Student: The target is a carrier domain-containing protein from Candidatus Chisholmbacteria, possibly just one domain of it. The site is a mostly helical surface that includes a short loop.

The target sequence is MNPADNQGNQLNQELKIKSILSDHLGIAVQDLTPNADLREDLNAEELEIADLLMKLEKELAIRISREDAKRIKTVGDILEYFQD

The starting minibinder, 94 residues long, is SDDYREFLRMQVQKLIILFKKEGVDPEIIEEIEKVKNNENITYESVLRLFADIIVKLDPKKQKILFKFVDAFEDAVKEFAEENGIDEEEEEEEN

This is the structural model for those sequences.
């Protein structure tokens, strides 16, 4: 892997994640705040969340363990998970 | 390099044309033009522009911008491959 991609990668990844979230959940980007709870604020059901996380894994080429998936509650949790 | 900056300006100009056709608010168009006309346009400044304006667009125009961003990333990769761009630009620090 080429480490030279780091600076542009983080901003590009955030835009990509928000694109996937907005398209999958039907939510405007303005409503994808870090504190927005996927279930309570964005009304996502468990199967929708599972689908969303699988799509994120595929598009970003990063695995999400089952333990980490259970910890993901908010949009901010998703953003932090993929920025490391 | 000047070639890369001009490439970036052309990409931003394509966005301006697209958004004018879609009826995007003139104030947003003005923000985009400021980045296009910046002498020191960079890949990061273009991405920051996308992030700044996305929250000001309605959902239909957000989808259009996201598609544009995907095409932009492909175009940047293609430009880099065709021109041999890498991280060895220390000689241009003059």
């Amino acid at each position: 892997m080429n480490p030279a991609d780091n600076q542009g990668n983080q901003l590009n990844q955030e835009l990509k994640i928000k694109s996937i979230l907005s398209d999958h959940l039907g939510i405007a980007v303005q409503d994808l705040t870090p504190n927005a709870d996927l279930r309570e604020d964005l009304n996502a059901e468990e199967l929708e969340i599972a689908d969303l996380l699988m799509k994120l894994e595929k598009e970003l080429a990063i695995r999400i363990s089952r333990e980490d998936a259970k910890r993901i509650k908010t949009v901010g949790d998703i953003l932090e998970y993929f920025q490391d | 390099s000047d070639d890369y900056r001009e490439f970036l300006r052309m990409q931003v100009q394509k966005l301006i044309i697209l958004f004018k056709k879609e009826g995007v608010d003139p104030e947003i168009i003005e923000e985009i033009e400021k980045v296009k006309n910046n002498e020191n346009i960079t890949y990061e400044s273009v991405l920051r522009l996308f992030a700044d304006i996305i929250v000001k667009l309605d959902p239909k125009k957000q989808k259009i911008l996201f598609k544009f961003v995907d095409a932009f990333e492909d175009a940047v990769k293609e430009f880099a491959e065709e021109n041999g761009i890498d991280e060895e630009e220390e000689e241009e620090e003059n």

How are changes to it judged?

Tutor: Structures and effects on binding are all computed, not measured, and reflect a prediction model's assessment of the interface. Each design is made from and compared with the best so far, the template.

Student: What does leucine in place of the binder's Phe66, in helix 4, do?

Tutor: The starting binder has no reliable placement on the target, so Phe66 has no contacts to report. This design is predicted to bind worse. It is also unplaced, leaving the loss unexplained.

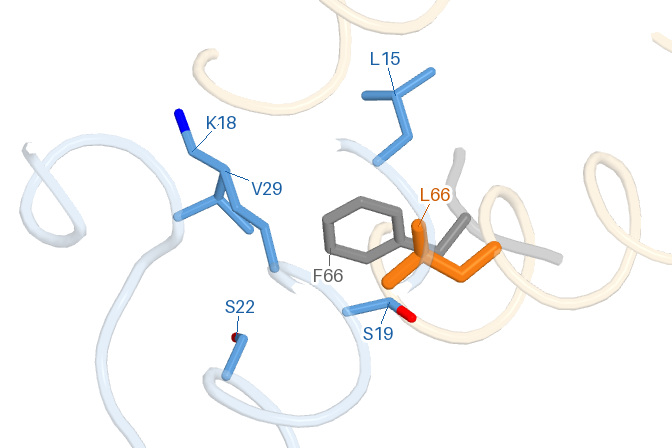
Leucine in place of Phe66, with the old side chain gray, the new one orange, and target Leu15, Lys18, Ser19, Ser22 and Val29 blue. Here and below, any dashes link polar atoms that lie close in one sampled model; a bond that most other predictions lack is treated as absent in the text.

Student: And aspartate in place of Glu87, further along helix 4?

Tutor: Glu87 has no dependable partners either. Predicted binding stays about the same, and the shorter acid leaves the docking unsettled.

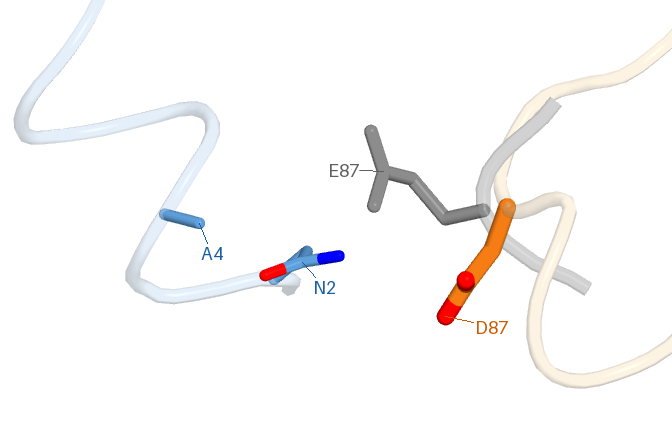
Aspartate in place of Glu87, with target Asn2 and Ala4.

Student: What about asparagine in place of Phe66?

Tutor: The ring, its contacts still unknown, gives way to a small polar amide. The calculation disfavors this, with no trustworthy pose to show why.

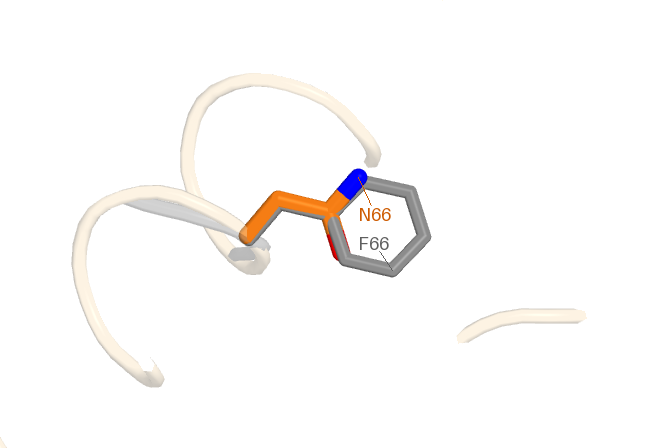
Asparagine in place of Phe66, with the old binder laid onto the new pose and no target residue close enough to draw.

Student: Suppose helix 4 has tyrosine in place of Glu73 and serine in place of Glu87.

Tutor: Neither glutamate has an established contact. Together the changes give a predicted loss. Placement remains uncertain, and neither can be blamed alone.

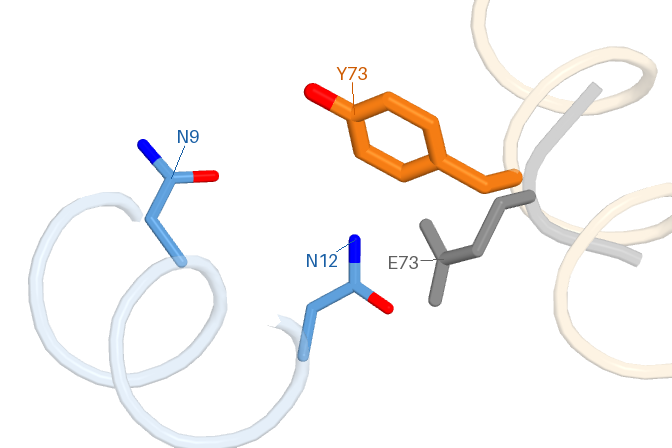
Tyrosine in place of Glu73, with target Asn9 and Asn12.

Student: How about methionine in place of Leu47, in helix 3, with tyrosine in place of Phe66?

Tutor: What the old residues touch is again unknown. This design is a poorer predicted binder, with no credible docking and no way to separate the two effects. The starting sequence remains the template.

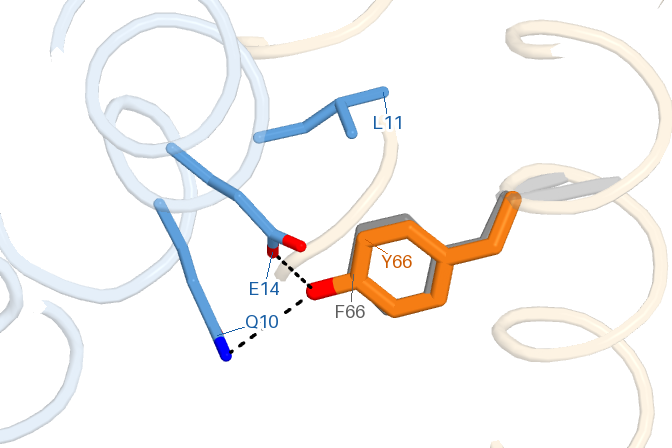
Tyrosine in place of Phe66, with the old binder laid onto the new pose and target Gln10, Leu11 and Glu14.

Student: What comes of valine in place of Ile54, in helix 3, with asparagine in place of Glu73?

Tutor: Neither old residue has a defined partner. The design is predicted to bind far better and becomes the template. It now has a definite pose, with Val54 against target Val29 and Asn73 hydrogen bonding to target Asn12. The smaller valine may fit more easily, and an amide can both donate and accept hydrogen bonds, but this comparison cannot divide the credit.

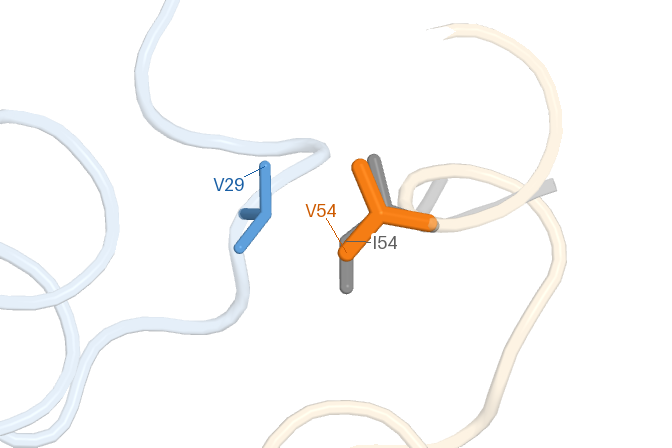
Valine in place of Ile54, with target Val29.

Student: And glutamate in place of Lys77, in helix 4?

Tutor: Lys77 makes no consistent contact with the target. The prediction is essentially unchanged. Glutamate finds no partner either, which probably explains why reversing the charge matters so little. The template keeps lysine.

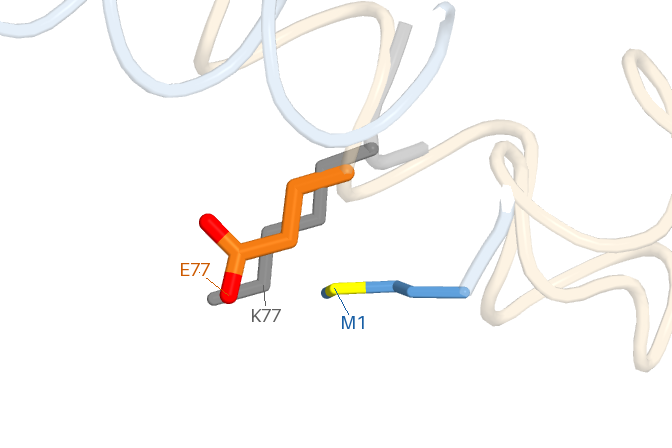
Glutamate in place of Lys77, with target Met1.

Student: What does valine in place of Glu44, in helix 3, do?

Tutor: Glu44 rests against target Gln7 and lies near target Asp5, another negative charge. The change is a predicted gain and joins the template. Valine keeps the Gln7 contact, presumably without the repulsion. Elsewhere, binder Tyr43 gains a hydrogen bond to target Asn12, and binder Phe66 now meets target Lys18.

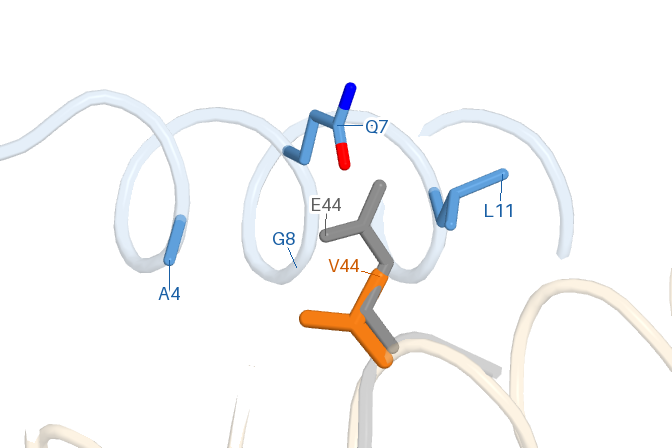
Valine in place of Glu44, with target Ala4, Gln7, Gly8 and Leu11.

Student: Suppose helix 3 has lysine in place of Leu47 and tyrosine in place of Phe50.

Tutor: Leu47 sits against target Gly8, Leu11 and Asn12, and Phe50 against target Leu15. This design is expected to be a far weaker binder, and it loses its reliable pose. Burying a charge or a hydroxyl without a partner is costly, so this largely nonpolar patch may reject either or both.

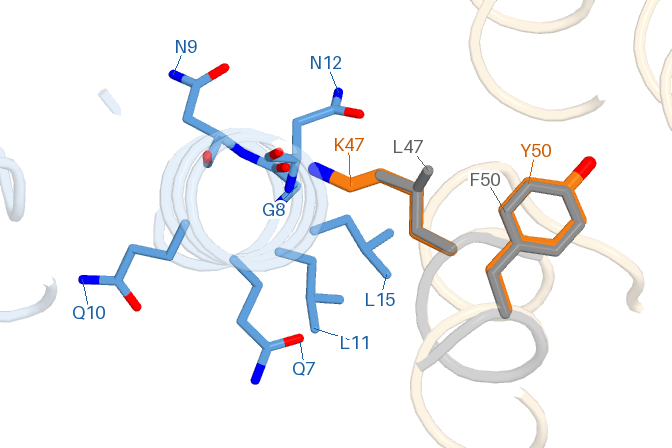
Lysine in place of Leu47 and tyrosine in place of Phe50, laid onto the earlier design's pose, with target residues including Gly8, Leu11, Asn12 and Leu15.

Student: What about histidine in place of Phe66?

Tutor: In this template, Phe66 touches target Leu15, Lys18, Ser19 and Val29. The result is a large predicted loss. Histidine retains only Leu15 and Ser19, suggesting that a smaller, more polar ring covers this surface poorly. Binder Lys63 gains a salt bridge to target Asp23, and binder Glu88 a contact with target Asp5, but these do not compensate.

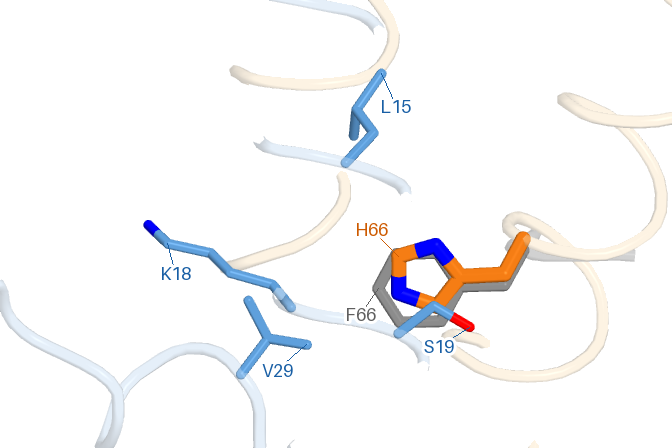
Histidine in place of Phe66, with target Leu15, Lys18, Ser19 and Val29.

Student: And arginine in place of Tyr43, in helix 3?

Tutor: Tyr43 hydrogen bonds to target Asn12. The calculation rates the two designs about equally, so tyrosine stays. Arginine only grazes target Asp5, Gly8, Asn9 and Asn12, which suggests that the tyrosine's bond is not essential.

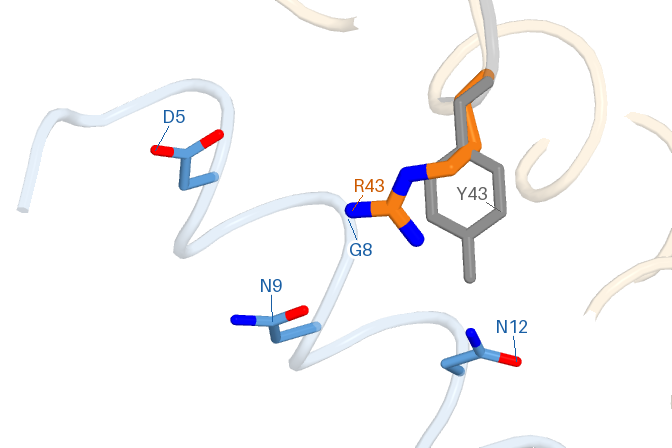
Arginine in place of Tyr43, with target Asp5, Gly8, Asn9 and Asn12.

Student: How does aspartate in place of Glu89, late in helix 4, fare?

Tutor: Glu89 has no lasting contact with the target. Predicted binding hardly moves, and the change is not kept. Aspartate has no steady partner either, so side chain length probably matters little here.

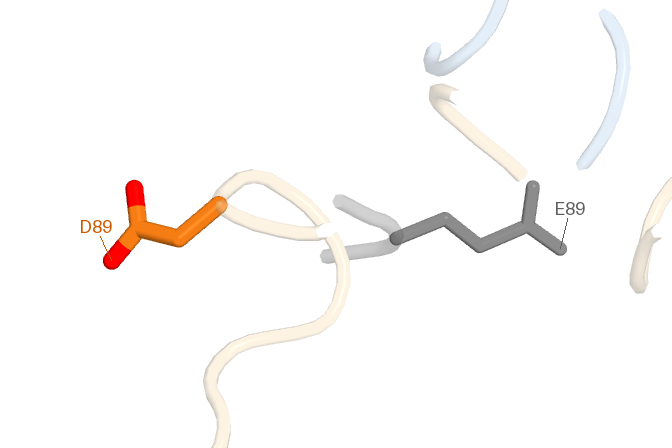
Aspartate in place of Glu89, with the old binder laid onto the new pose and no target residue near enough to show.

Student: What happens with isoleucine in place of Pro59, early in helix 4?

Tutor: Pro59 only brushes target Ala28. This design is favored by the calculation and becomes the template. Isoleucine lies against Gly26, Ile27 and Ala28 of the target's loop, and binder Gln62 also gains contact with Ala28. The larger, branched nonpolar side chain probably covers surface that proline's compact ring cannot reach.

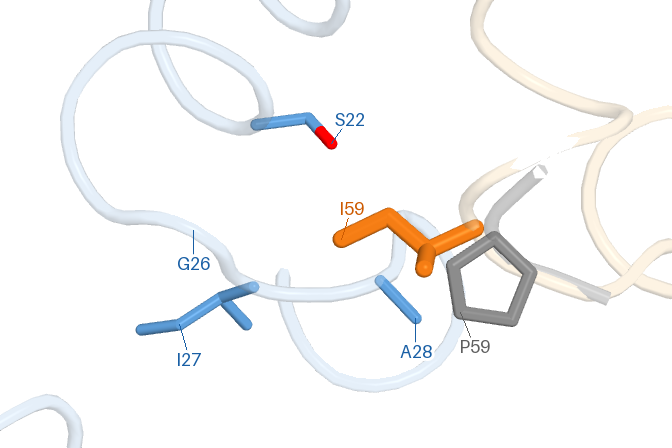
Isoleucine in place of Pro59, with target Ser22, Gly26, Ile27 and Ala28.

Student: What does leucine in place of Phe66 do on this template?

Tutor: Phe66 still spans target Leu15, Lys18, Ser19 and Val29. The design is predicted to bind far worse. Leucine touches only Ser19, and binder Leu57 loses its backbone hydrogen bond to target Gln30. Being nonpolar seems insufficient without the breadth of the phenyl ring.

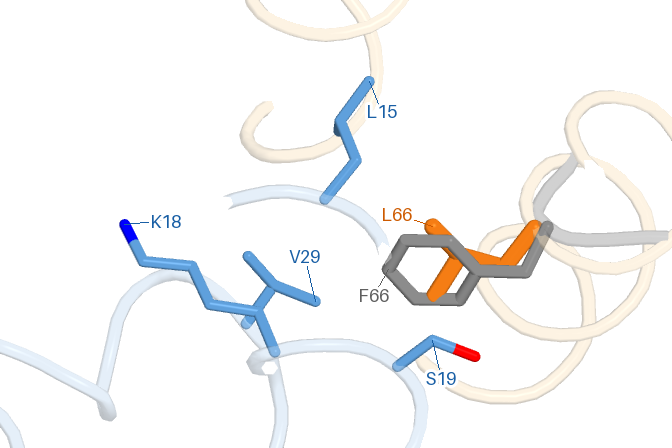
Leucine in place of Phe66, with target Leu15, Lys18, Ser19 and Val29.

Student: And glutamate in place of Asn73?

Tutor: Asn73 hydrogen bonds to target Asn12. Restoring the starting residue gives a poorer predicted binder. Glutamate still touches Asn12, but without that bond. Binder Tyr43 also loses its bond to Asn12 while gaining contact with target Gly8, and binder Arg48 loses its bond to target Gln7. This isolates a benefit of Asn73, probably because its short, neutral amide suits Asn12. Val54's own contribution remains unknown.

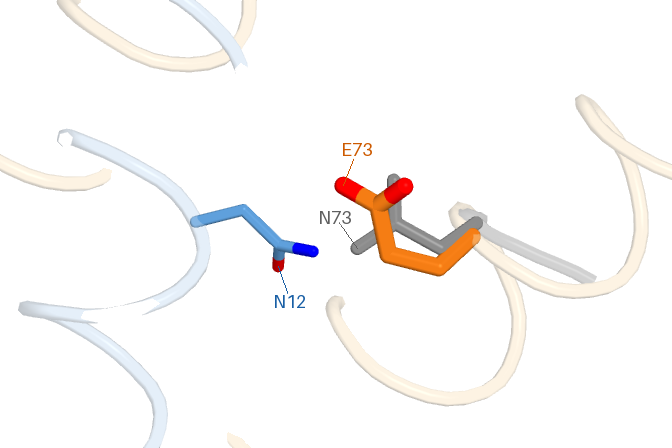
Glutamate in place of Asn73, with target Asn12.

Student: What about arginine in place of Lys36, in helix 2?

Tutor: Lys36 has no regular target partner. No appreciable difference in binding is predicted, so lysine stays. Arginine likewise makes no stable contact, apparently being too far from the interface.

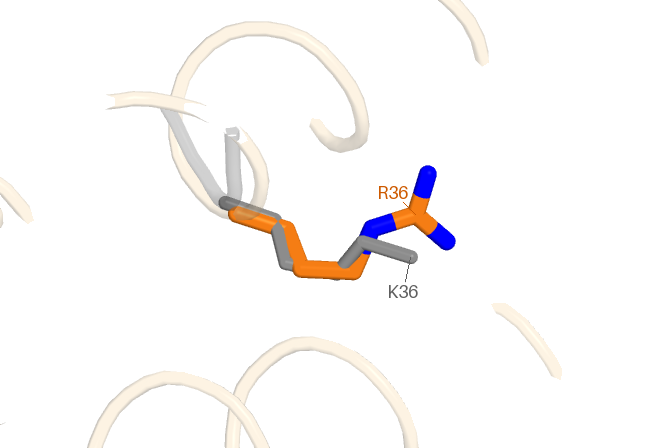
Arginine in place of Lys36, with no target residue close enough to draw.

Student: Which design is best overall?

Tutor: The one with valine in place of Glu44, valine in place of Ile54, isoleucine in place of Pro59 and asparagine in place of Glu73. It is predicted to bind far better than the start, with a confidently modelled interface.

Its sequence is SDDYREFLRMQVQKLIILFKKEGVDPEIIEEIEKVKNNENITYVSVLRLFADIVVKLDIKKQKILFKFVDAFNDAVKEFAEENGIDEEEEEEEN

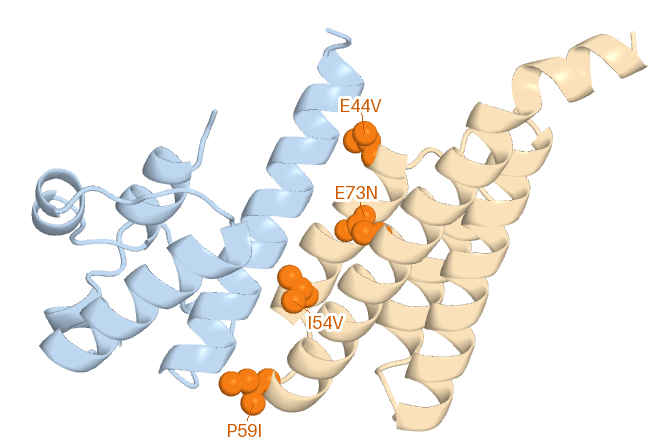
The whole final complex, with the target pale blue, the binder pale orange and the side chains that differ from the start as orange spheres.

Student: So what does this target want from a binder?

Tutor: The predictions favor a nonpolar face built from binder helices 3 and 4. Phe66 spans target Leu15, Lys18, Ser19 and Val29, and no replacement tried matches its large nonpolar ring. Binder Leu47 and Phe50 cover target Leu11 and Leu15, Val54 and Val55 meet target Val29 and Gln30, and a branched nonpolar residue at 59 covers the target's loop. Binder position 44 does better with uncharged valine, which rests on target Ala4 in the final model.

Around that face, they favor matched polar partners, notably a short amide at binder position 73 for target Asn12. In the final model, binder Tyr43 also bonds to Asn12, Arg48 to target Gln7, and Gln62 and the Leu57 backbone to target Gln30, while binder Asp70 forms a salt bridge with target Lys16. Most of these are not tested individually.

The predictions disfavor smaller or more polar residues at binder position 66, glutamate at 44 or 73, and added polarity at 47 and 50 together. They are largely indifferent to the changes tried at 36, 77 and 89, which make no steady contact with the target.